Mutations at the interface of a nanobody and an antitoxin domain

The target, an antitoxin Xre/MbcA/ParS-like toxin-binding domain-containing protein: MKSHRDAKDSARDPRKVIAQLGTTGDELARTLGLDKDATRRMESDDIQRRIGSMLEVLSKVEPRFGSMIMAYAWYRFEPLSGFSGETAMELVRCDRVQDVLTYIDAVNAGVHA

The starting binder, a nanobody (VHH): EVQLLESGGGEVQPGGSLRLSCAASGFTFSDYFMSWYRQAPGKQREWVSTIGVEGEANYAESVKGRFTISRDNAKNTLYLQMSSLRAEDTAVYYCAKVFSGRGTSSSPDPLYWGQGTLVTVKP

Folding the sequences together gives this model.
Amino acid sequence: MKSHRDAKDSARDPRKVIAQLGTTGDELARTLGLDKDATRRMESDDIQRRIGSMLEVLSKVEPRFGSMIMAYAWYRFEPLSGFSGETAMELVRCDRVQDVLTYIDAVNAGVHA
Amino acid sequence: EVQLLESGGGEVQPGGSLRLSCAASGFTFSDYFMSWYRQAPGKQREWVSTIGVEGEANYAESVKGRFTISRDNAKNTLYLQMSSLRAEDTAVYYCAKVFSGRGTSSSPDPLYWGQGTLVTVKP
């Protein structure tokens, strides 16, 4: 039984995420909503949760583009139909991951808002 | 009507260089992320490089350090400078219009791309 190790093994090292997405630490911090270092946010379950939510979205949309780097660009820049021009990144920052996942499902099924 | 016309492909020896061009029309080129994809015989099309609306460039690991993407918004042209070419770079290269960086996307269709240009790196 590997239950506890499997949960810890699913955590993502920010340095590996940076490399996978073709980005920088500063830019990833902005994407995750860690703008301005007035508040210390470096080592929390919160950061891991934010990374996990982002990666869940990216993994779901990545087959559309054939690249995690492209999925990450989509995440930050593509305004989503039906969300007043907000991007997936903006919605995830506001804890609306499920709305984004539902949107991706709708797009994959050929239904558009 | 969106049109993308790739050119600049050809045969080259290993270690050689080529510069690909893609002439774009039918959309506001400067508002869009643009990409290069390639498809080797018998393989799926794979992503090579993307350039954003502010010129930010990203590359697949297999081409990083050897290829350089660029754009000239005044000429509606996308470029791929390829150096240190290897046999595994042999493929048809496609220019692609990806998504808008300005919130004007109207469709979640995949990529729009042209007919491609063949690059052959001799073994």

The site on the target combines a largely hydrophobic helical surface, including Phe65, Ile69, Met70, Ala73, Trp74 and Phe77, with loop residues such as Glu78, Pro79, Ser81 and Gly85. The nanobody meets it with its framework and its three binding loops, CDR1 to CDR3. Numbering is sequential along each chain rather than by an antibody scheme.

All structures and binding outcomes here are predictions from a modeled interface, not measurements. Each mutant is built on and compared with the working design, the best so far, which changes only when a mutant beats it.

The first mutation, p.Phe33Arg, replaces a CDR1 ring that rests against target Ala73 and Phe77. The mutant is predicted to bind far worse, and it cannot be placed reliably on the target. A flexible, charged side chain is probably a poor substitute for a ring on this nonpolar patch.

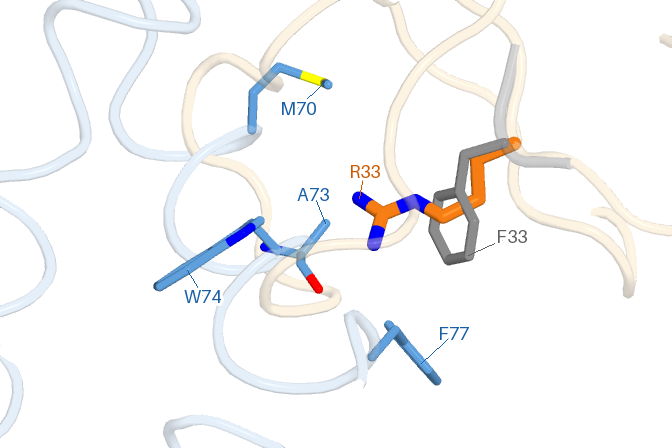
Close-up of p.Phe33Arg laid onto the earlier pose, with the old side chain gray, the new one orange and target Met70, Ala73, Trp74 and Phe77 blue. Only one of the repeated predictions is pictured each time, with dashes for its possible hydrogen bonds; the description keeps to bonds found in a majority of the models.

In CDR2, p.Asn58Tyr changes a residue lying against target Ile69. This mutant is predicted to bind better and becomes the working design. Tyr58 still meets Ile69, while binder Phe99 gains contact with target Glu78. The ring likely offers the isoleucine more nonpolar surface than a small amide does.

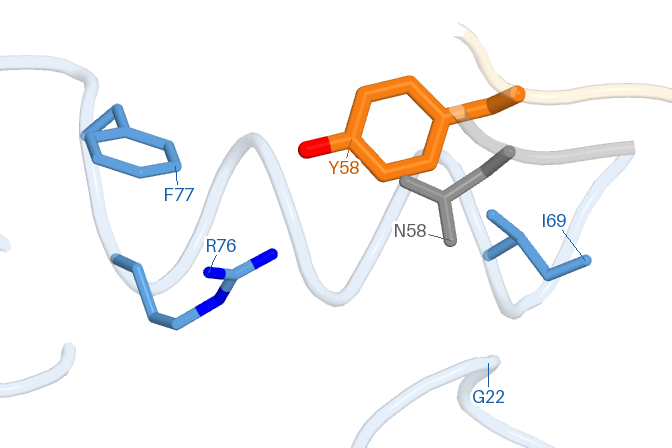
The p.Asn58Tyr mutation with target Gly22, Ile69, Arg76 and Phe77.

The pair p.Tyr58Asn/p.Phe99Leu restores asparagine beside target Ile69 and replaces a CDR3 ring set among target Phe65, Met70, Ala73, Trp74 and Glu78. Predicted binding is much weaker, with no dependable pose. Two aromatic contacts change at once, so this mutant alone cannot divide the blame.

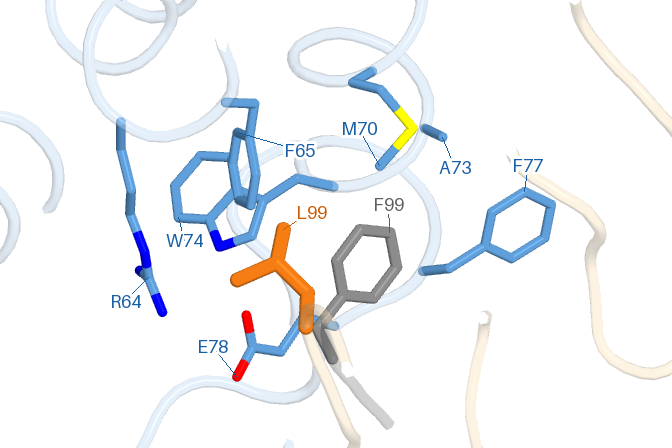
The p.Phe99Leu mutation laid onto the earlier pose, near target Phe65, Met70, Ala73 and Trp74.

Next, p.Phe99Leu alters the same ring among the same neighbors, with binder Tyr58 left in place. It too is predicted to bind far worse, and its placement is uncertain. The leucine is therefore damaging by itself, perhaps because it cannot fill the space as a flat ring does.

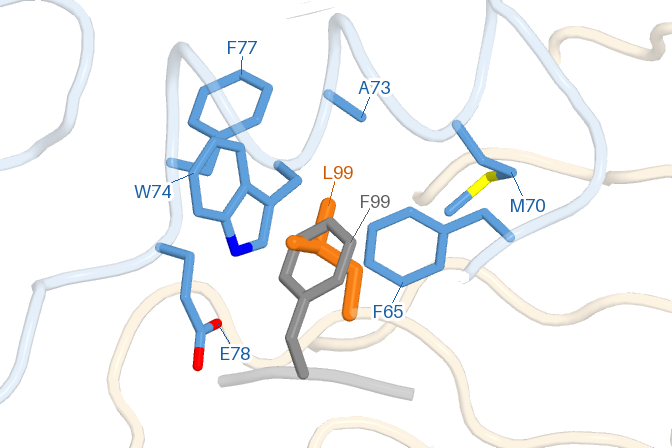
The p.Phe99Leu mutation amid target Phe65, Met70, Ala73, Trp74, Phe77 and Glu78.

With p.Phe99Met, a flexible nonpolar chain replaces the ring beside target Phe65 and Trp74. The change is predicted to destabilize the complex greatly, and no trustworthy arrangement emerges. Hydrophobicity seems insufficient here without the ring's shape and rigidity.

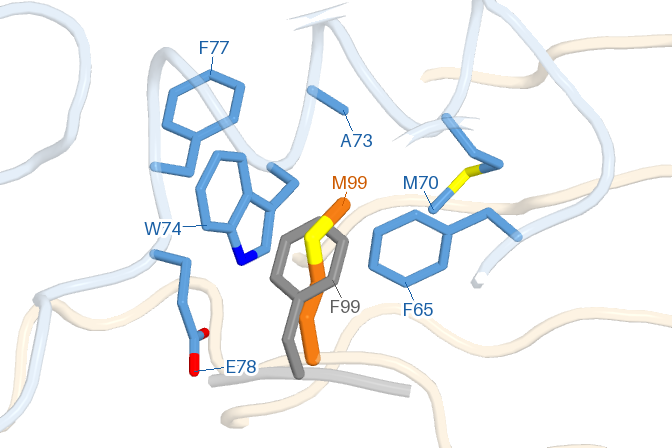
The p.Phe99Met mutation beside target Phe65, Met70, Ala73 and Trp74.

Further along CDR3 comes p.Ser100Asp/p.Gly103Pro/p.Thr104Tyr. Ser100 grazes target Phe77, Glu78 and Pro79, Gly103 brushes Pro79, and Thr104 has no lasting partner. The mutant is predicted to bind much more weakly and has no reliable pose. An acid near Glu78 or a proline constraining the loop could be responsible, but the effects are not separated.

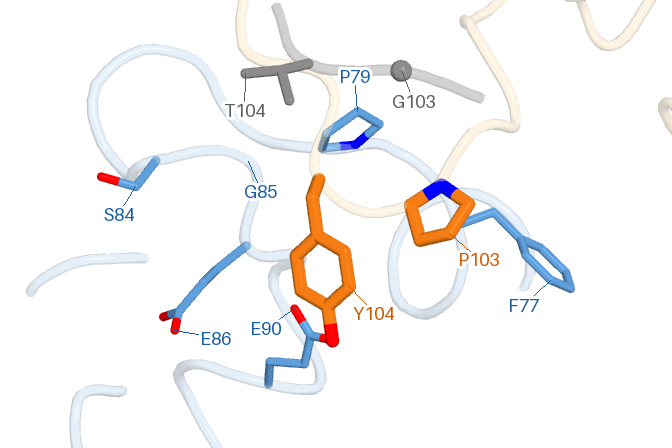
The p.Gly103Pro/p.Thr104Tyr mutations laid onto the earlier pose, near target Phe77, Pro79 and Gly85.

The mutation p.Phe99Asn puts a small amide in place of the ring that meets target Phe65, Trp74 and their neighbors. This mutant is predicted to bind worse. The nanobody adopts a different pose, in which Asn99 makes no consistent contact, as might be expected of a polar group facing a hydrophobic patch. The contacts do not explain why the penalty is milder than with leucine or methionine.

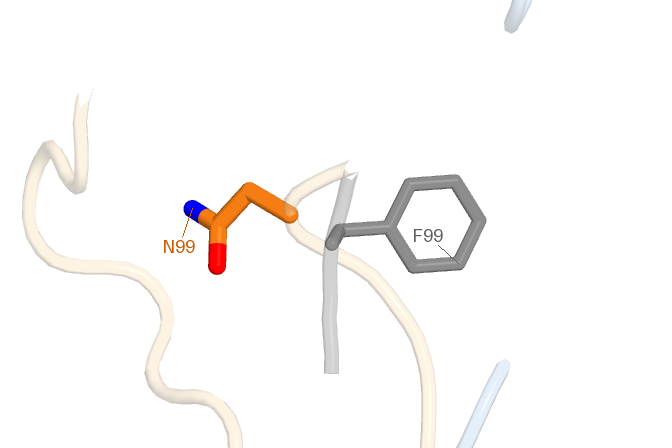
The p.Phe99Asn mutation, with the old binder laid onto the new pose and no target residue near enough to draw.

On its own, p.Ser100Asp changes the serine that skims target Phe77, Glu78 and Pro79. A large destabilization of the complex is predicted, and the binder's position is left unresolved. Repulsion between the new carboxylate and Glu78 is a plausible cause.

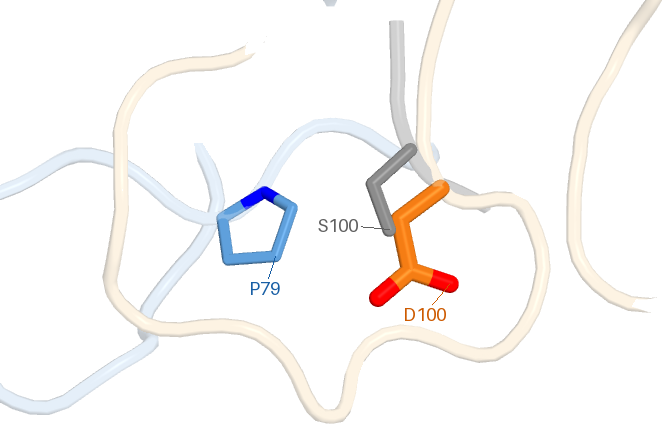
The p.Ser100Asp mutation beside target Pro79.

In p.Phe99Val, a short, branched side chain replaces the ring lying against target Phe65, Met70, Ala73, Trp74 and Glu78. The prediction is far weaker binding, without a credible pose. Valine probably lacks both the reach and the flat face of phenylalanine.

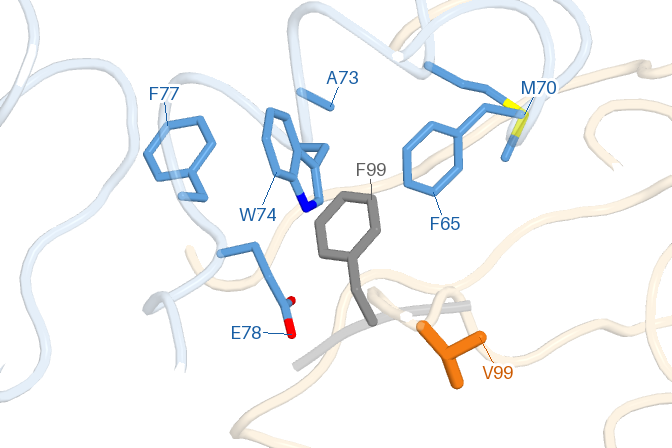
The p.Phe99Val mutation among target Phe65, Met70, Ala73 and Trp74.

The mutant p.Asp109Ser/p.Leu111Ile alters the far end of CDR3. Asp109 hydrogen-bonds through its backbone to target Arg64 and sits near the likewise negative target Glu78, while Leu111 only grazes Arg64 in the working design. The pair is predicted to stabilize the complex, and both mutations are carried forward. Ser109 keeps the backbone bond, and Ile111 settles against target Phe65. Relief of charge repulsion, closer packing or both may account for the gain.

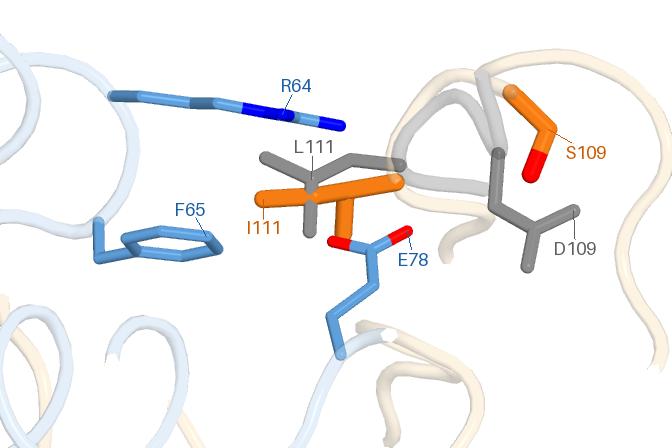
The p.Asp109Ser/p.Leu111Ile mutations with target Arg64, Phe65 and Glu78.

All three loops change in p.Phe33Tyr/p.Tyr59Arg/p.Ser100Tyr. Phe33 leans on target Phe77, Tyr59 brushes target Ile69, and Ser100 skims target Phe77 through Pro79. This combination is predicted to bind far worse. No pose is firm enough to inspect, so crowding by the new tyrosines around Phe77 is only a guess, and the arginine may also contribute.

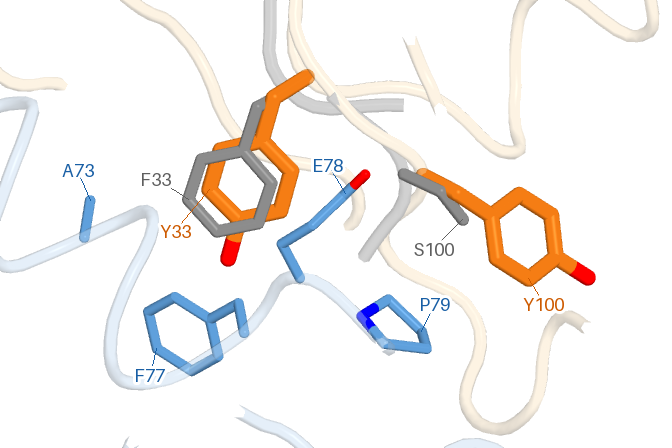
The p.Phe33Tyr/p.Ser100Tyr mutations with target Ala73, Phe77, Glu78 and Pro79.

Now p.Ser100Asp is made in the design carrying Ser109 and Ile111, where Ser100 still lightly touches target Phe77, Glu78 and Pro79. Again, much weaker binding is predicted. This time there is a pose to read: Asp100 grazes Phe77 and Glu78, and binder Pro108 loses its contact with target Tyr103. The result fits the idea that negative charge is unwelcome near Glu78.

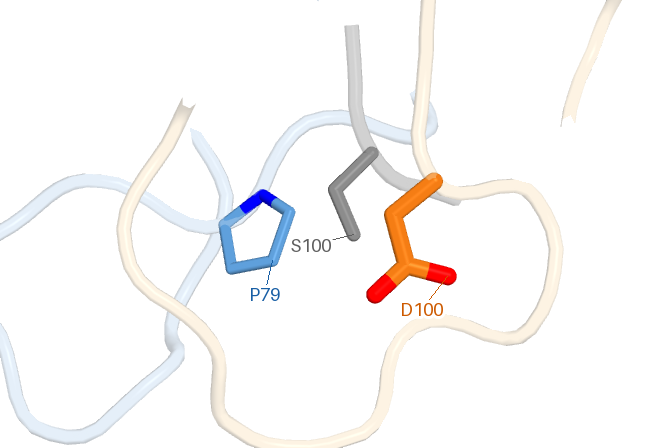
Close-up of p.Ser100Asp with target Pro79.

In p.Ser35Ile/p.Thr50Phe/p.Phe99Tyr, three side chains grow. Ser35 just reaches target Met70, Thr50 rests on it, and Phe99 contacts target Phe65, Ala73, Trp74 and Glu78. The mutations are predicted to destabilize the complex severely, leaving no settled pose. Together they may overfill the center of the interface, though none can be singled out.

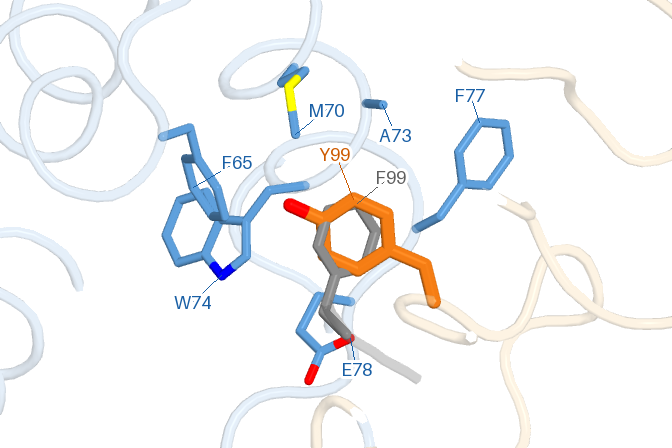
The p.Phe99Tyr mutation near target Phe65, Met70, Ala73 and Trp74.

The mutant p.Tyr59Ala/p.Arg102Ile/p.Gly103Leu changes three residues with glancing contacts, Tyr59 to target Ile69 and the other two to target Pro79. It is predicted to bind more tightly and takes over as the working design. Ala59 and Ile102 remain marginal, but Leu103 lies against target Pro79, Ser81 and Gly85. This added cover over the target loop may explain the gain, although the three mutations arrive together.

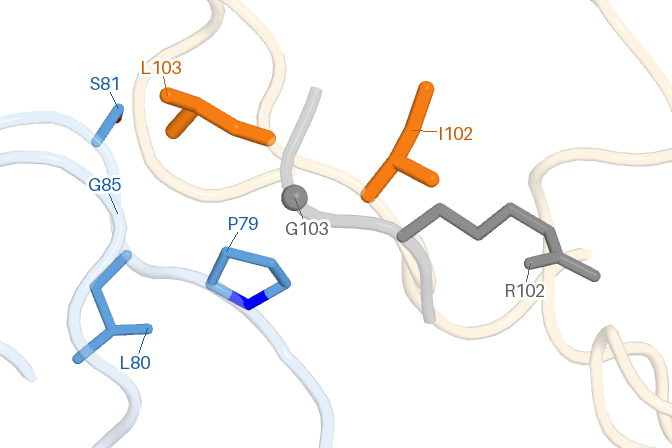
The p.Arg102Ile/p.Gly103Leu mutations with target Pro79, Leu80, Ser81 and Gly85.

Next is p.Glu56Asp/p.Ser106Phe/p.Ile111Asn. Glu56 brushes target Phe77, the Ser106 backbone hydrogen-bonds to target Ser81, and Ile111 sits against target Arg64 and Phe65. Binding is predicted to be far worse. Asp56 still brushes Phe77, but Phe106 loses the bond and only grazes target Glu78, Ser81 and Tyr103, and Asn111 has no stable partner. These losses probably outweigh a new bond from the binder's Ser100 backbone to Glu78.

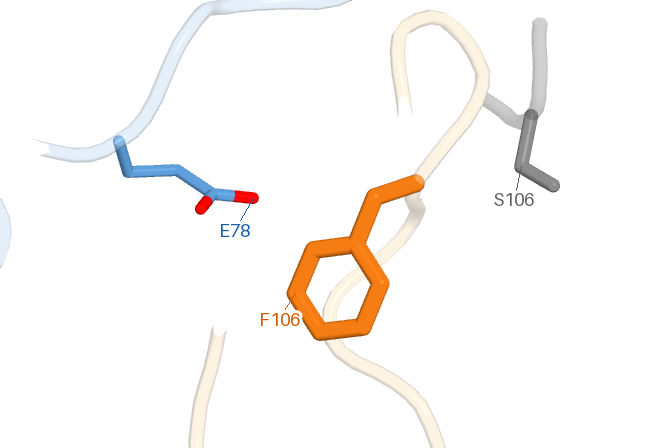
The p.Ser106Phe mutation beside target Glu78.

The single mutation p.Leu103Gly removes the side chain touching target Pro79, Ser81 and Gly85, while keeping binder Ala59 and Ile102. This mutant is predicted to bind much more weakly. Glycine retains only a faint contact with Pro79. The comparison isolates the leucine's value, which likely comes from burying surface on the target loop and perhaps from making CDR3 less flexible.

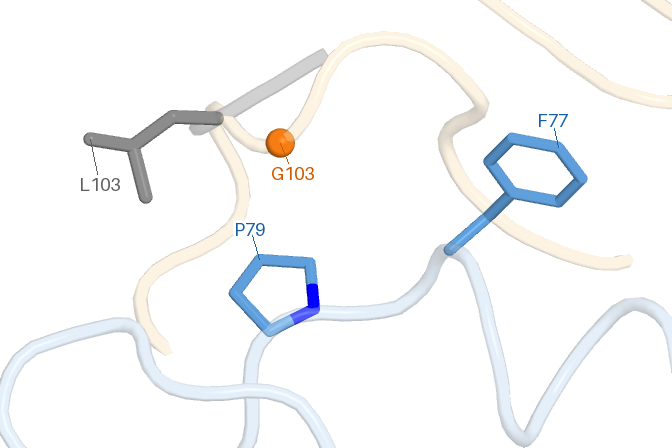
The p.Leu103Gly mutation near target Phe77 and Pro79, with the old binder laid onto the new pose.

Back in CDR1, p.Phe33Leu swaps the ring resting on target Phe77 for an aliphatic side chain. The complex is predicted to be strongly destabilized. Leu33 still meets Phe77, but the pose shifts. Binder Tyr58 and Phe99 pick up target Gly22 and Met70, respectively, while binder Tyr37 loses its packing against target Phe65, and binder Leu103 leaves target Pro79 and Gly85. As arginine also fares badly here, the ring may help orient the whole nanobody.

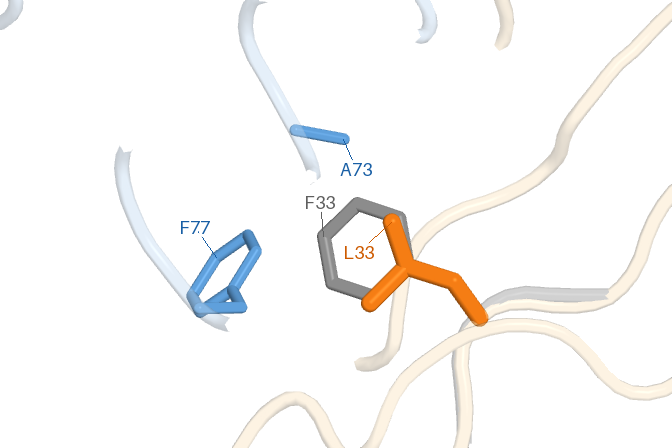
The p.Phe33Leu mutation near target Ala73 and Phe77, with the old binder laid onto the new pose.

The mutant p.Tyr58Lys/p.Leu103His/p.Ile111Phe changes the tyrosine on target Ile69, the leucine on target Pro79, Ser81 and Gly85, and the isoleucine on target Arg64 and Phe65. It is predicted to bind far worse. In a shifted pose, Lys58 keeps Ile69 and hydrogen-bonds to the backbone of target Gly22, but neither His103 nor Phe111 holds a contact. Binder Pro108 trades target Tyr103 and Val107 for Ser81, and binder Ser109 loses its bond to Arg64. New contacts from binder Phe33 to target Ala73 and from binder Phe99 to target Met70 apparently cannot offset the loosening of CDR3.

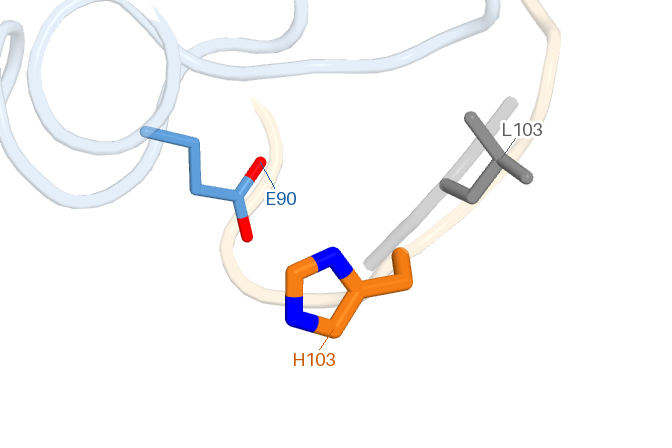
The p.Leu103His mutation near target Glu90, with the old binder laid onto the new pose.

In p.Glu56Leu/p.Phe99Trp/p.Leu103Trp, the residues replaced are the glutamate grazing target Phe77, the ring beside target Phe65 and Trp74, and the leucine on the target's Pro79 loop. Far weaker binding is predicted, and the mutant cannot be positioned with confidence. Tryptophan may be too bulky at either site, but the individual effects are unknown.

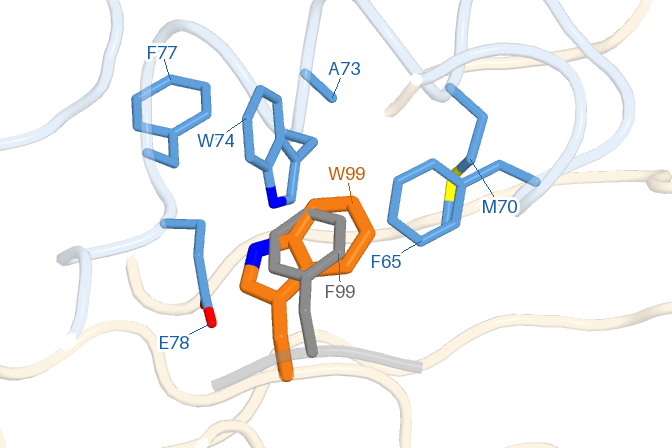
The p.Phe99Trp mutation among target Phe65, Met70, Ala73 and Trp74.

The best design overall carries p.Asn58Tyr/p.Tyr59Ala/p.Arg102Ile/p.Gly103Leu/p.Asp109Ser/p.Leu111Ile. It is predicted to bind far better than the start, and its interface is modeled with confidence.

Its sequence: EVQLLESGGGEVQPGGSLRLSCAASGFTFSDYFMSWYRQAPGKQREWVSTIGVEGEAYAAESVKGRFTISRDNAKNTLYLQMSSLRAEDTAVYYCAKVFSGILTSSSPSPIYWGQGTLVTVKP

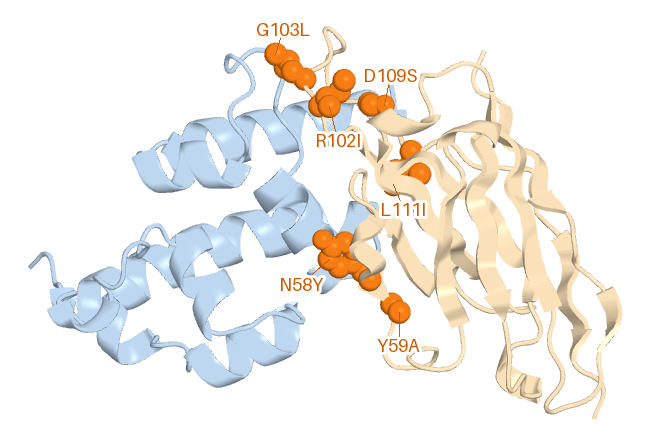
The whole final complex, with the target pale blue, the binder pale orange and side chains that differ from the start as orange spheres.

Against this target, the predictions favor aromatic rings over the helical surface: binder Phe99 against target Phe65, Ala73, Trp74 and Glu78, binder Phe33 on target Phe77, and binder Tyr58 on target Ile69. Around them, binder Tyr37 hydrogen-bonds to the backbone of target Phe65, binder Trp47 covers target Ser67, Ile69 and Met70, and binder Thr50 also meets Met70, although none of these three is varied alone.

In CDR3, the predictions favor leucine at 103 to cover target Pro79, Ser81 and Gly85. They also favor, as a pair, a neutral serine at 109 and an isoleucine at 111 beside target Arg64 and Phe65. The backbones of binder Ser106 and Ser109 bond to target Ser81 and Arg64, respectively, and binder Pro108 rests on target Tyr103 and Val107. Binder Ala59 and Ile102 come along without separate evidence of benefit.

The changes to avoid, by these predictions, are replacing the binder's phenylalanine at 33 or 99, even with another hydrophobic residue, placing an acid at 100 near target Glu78, and stripping the side chain from binder position 103. Combinations that add bulk around target Met70, Trp74 and Phe77 also fare poorly, which suggests that this surface rewards a close match in shape more than size.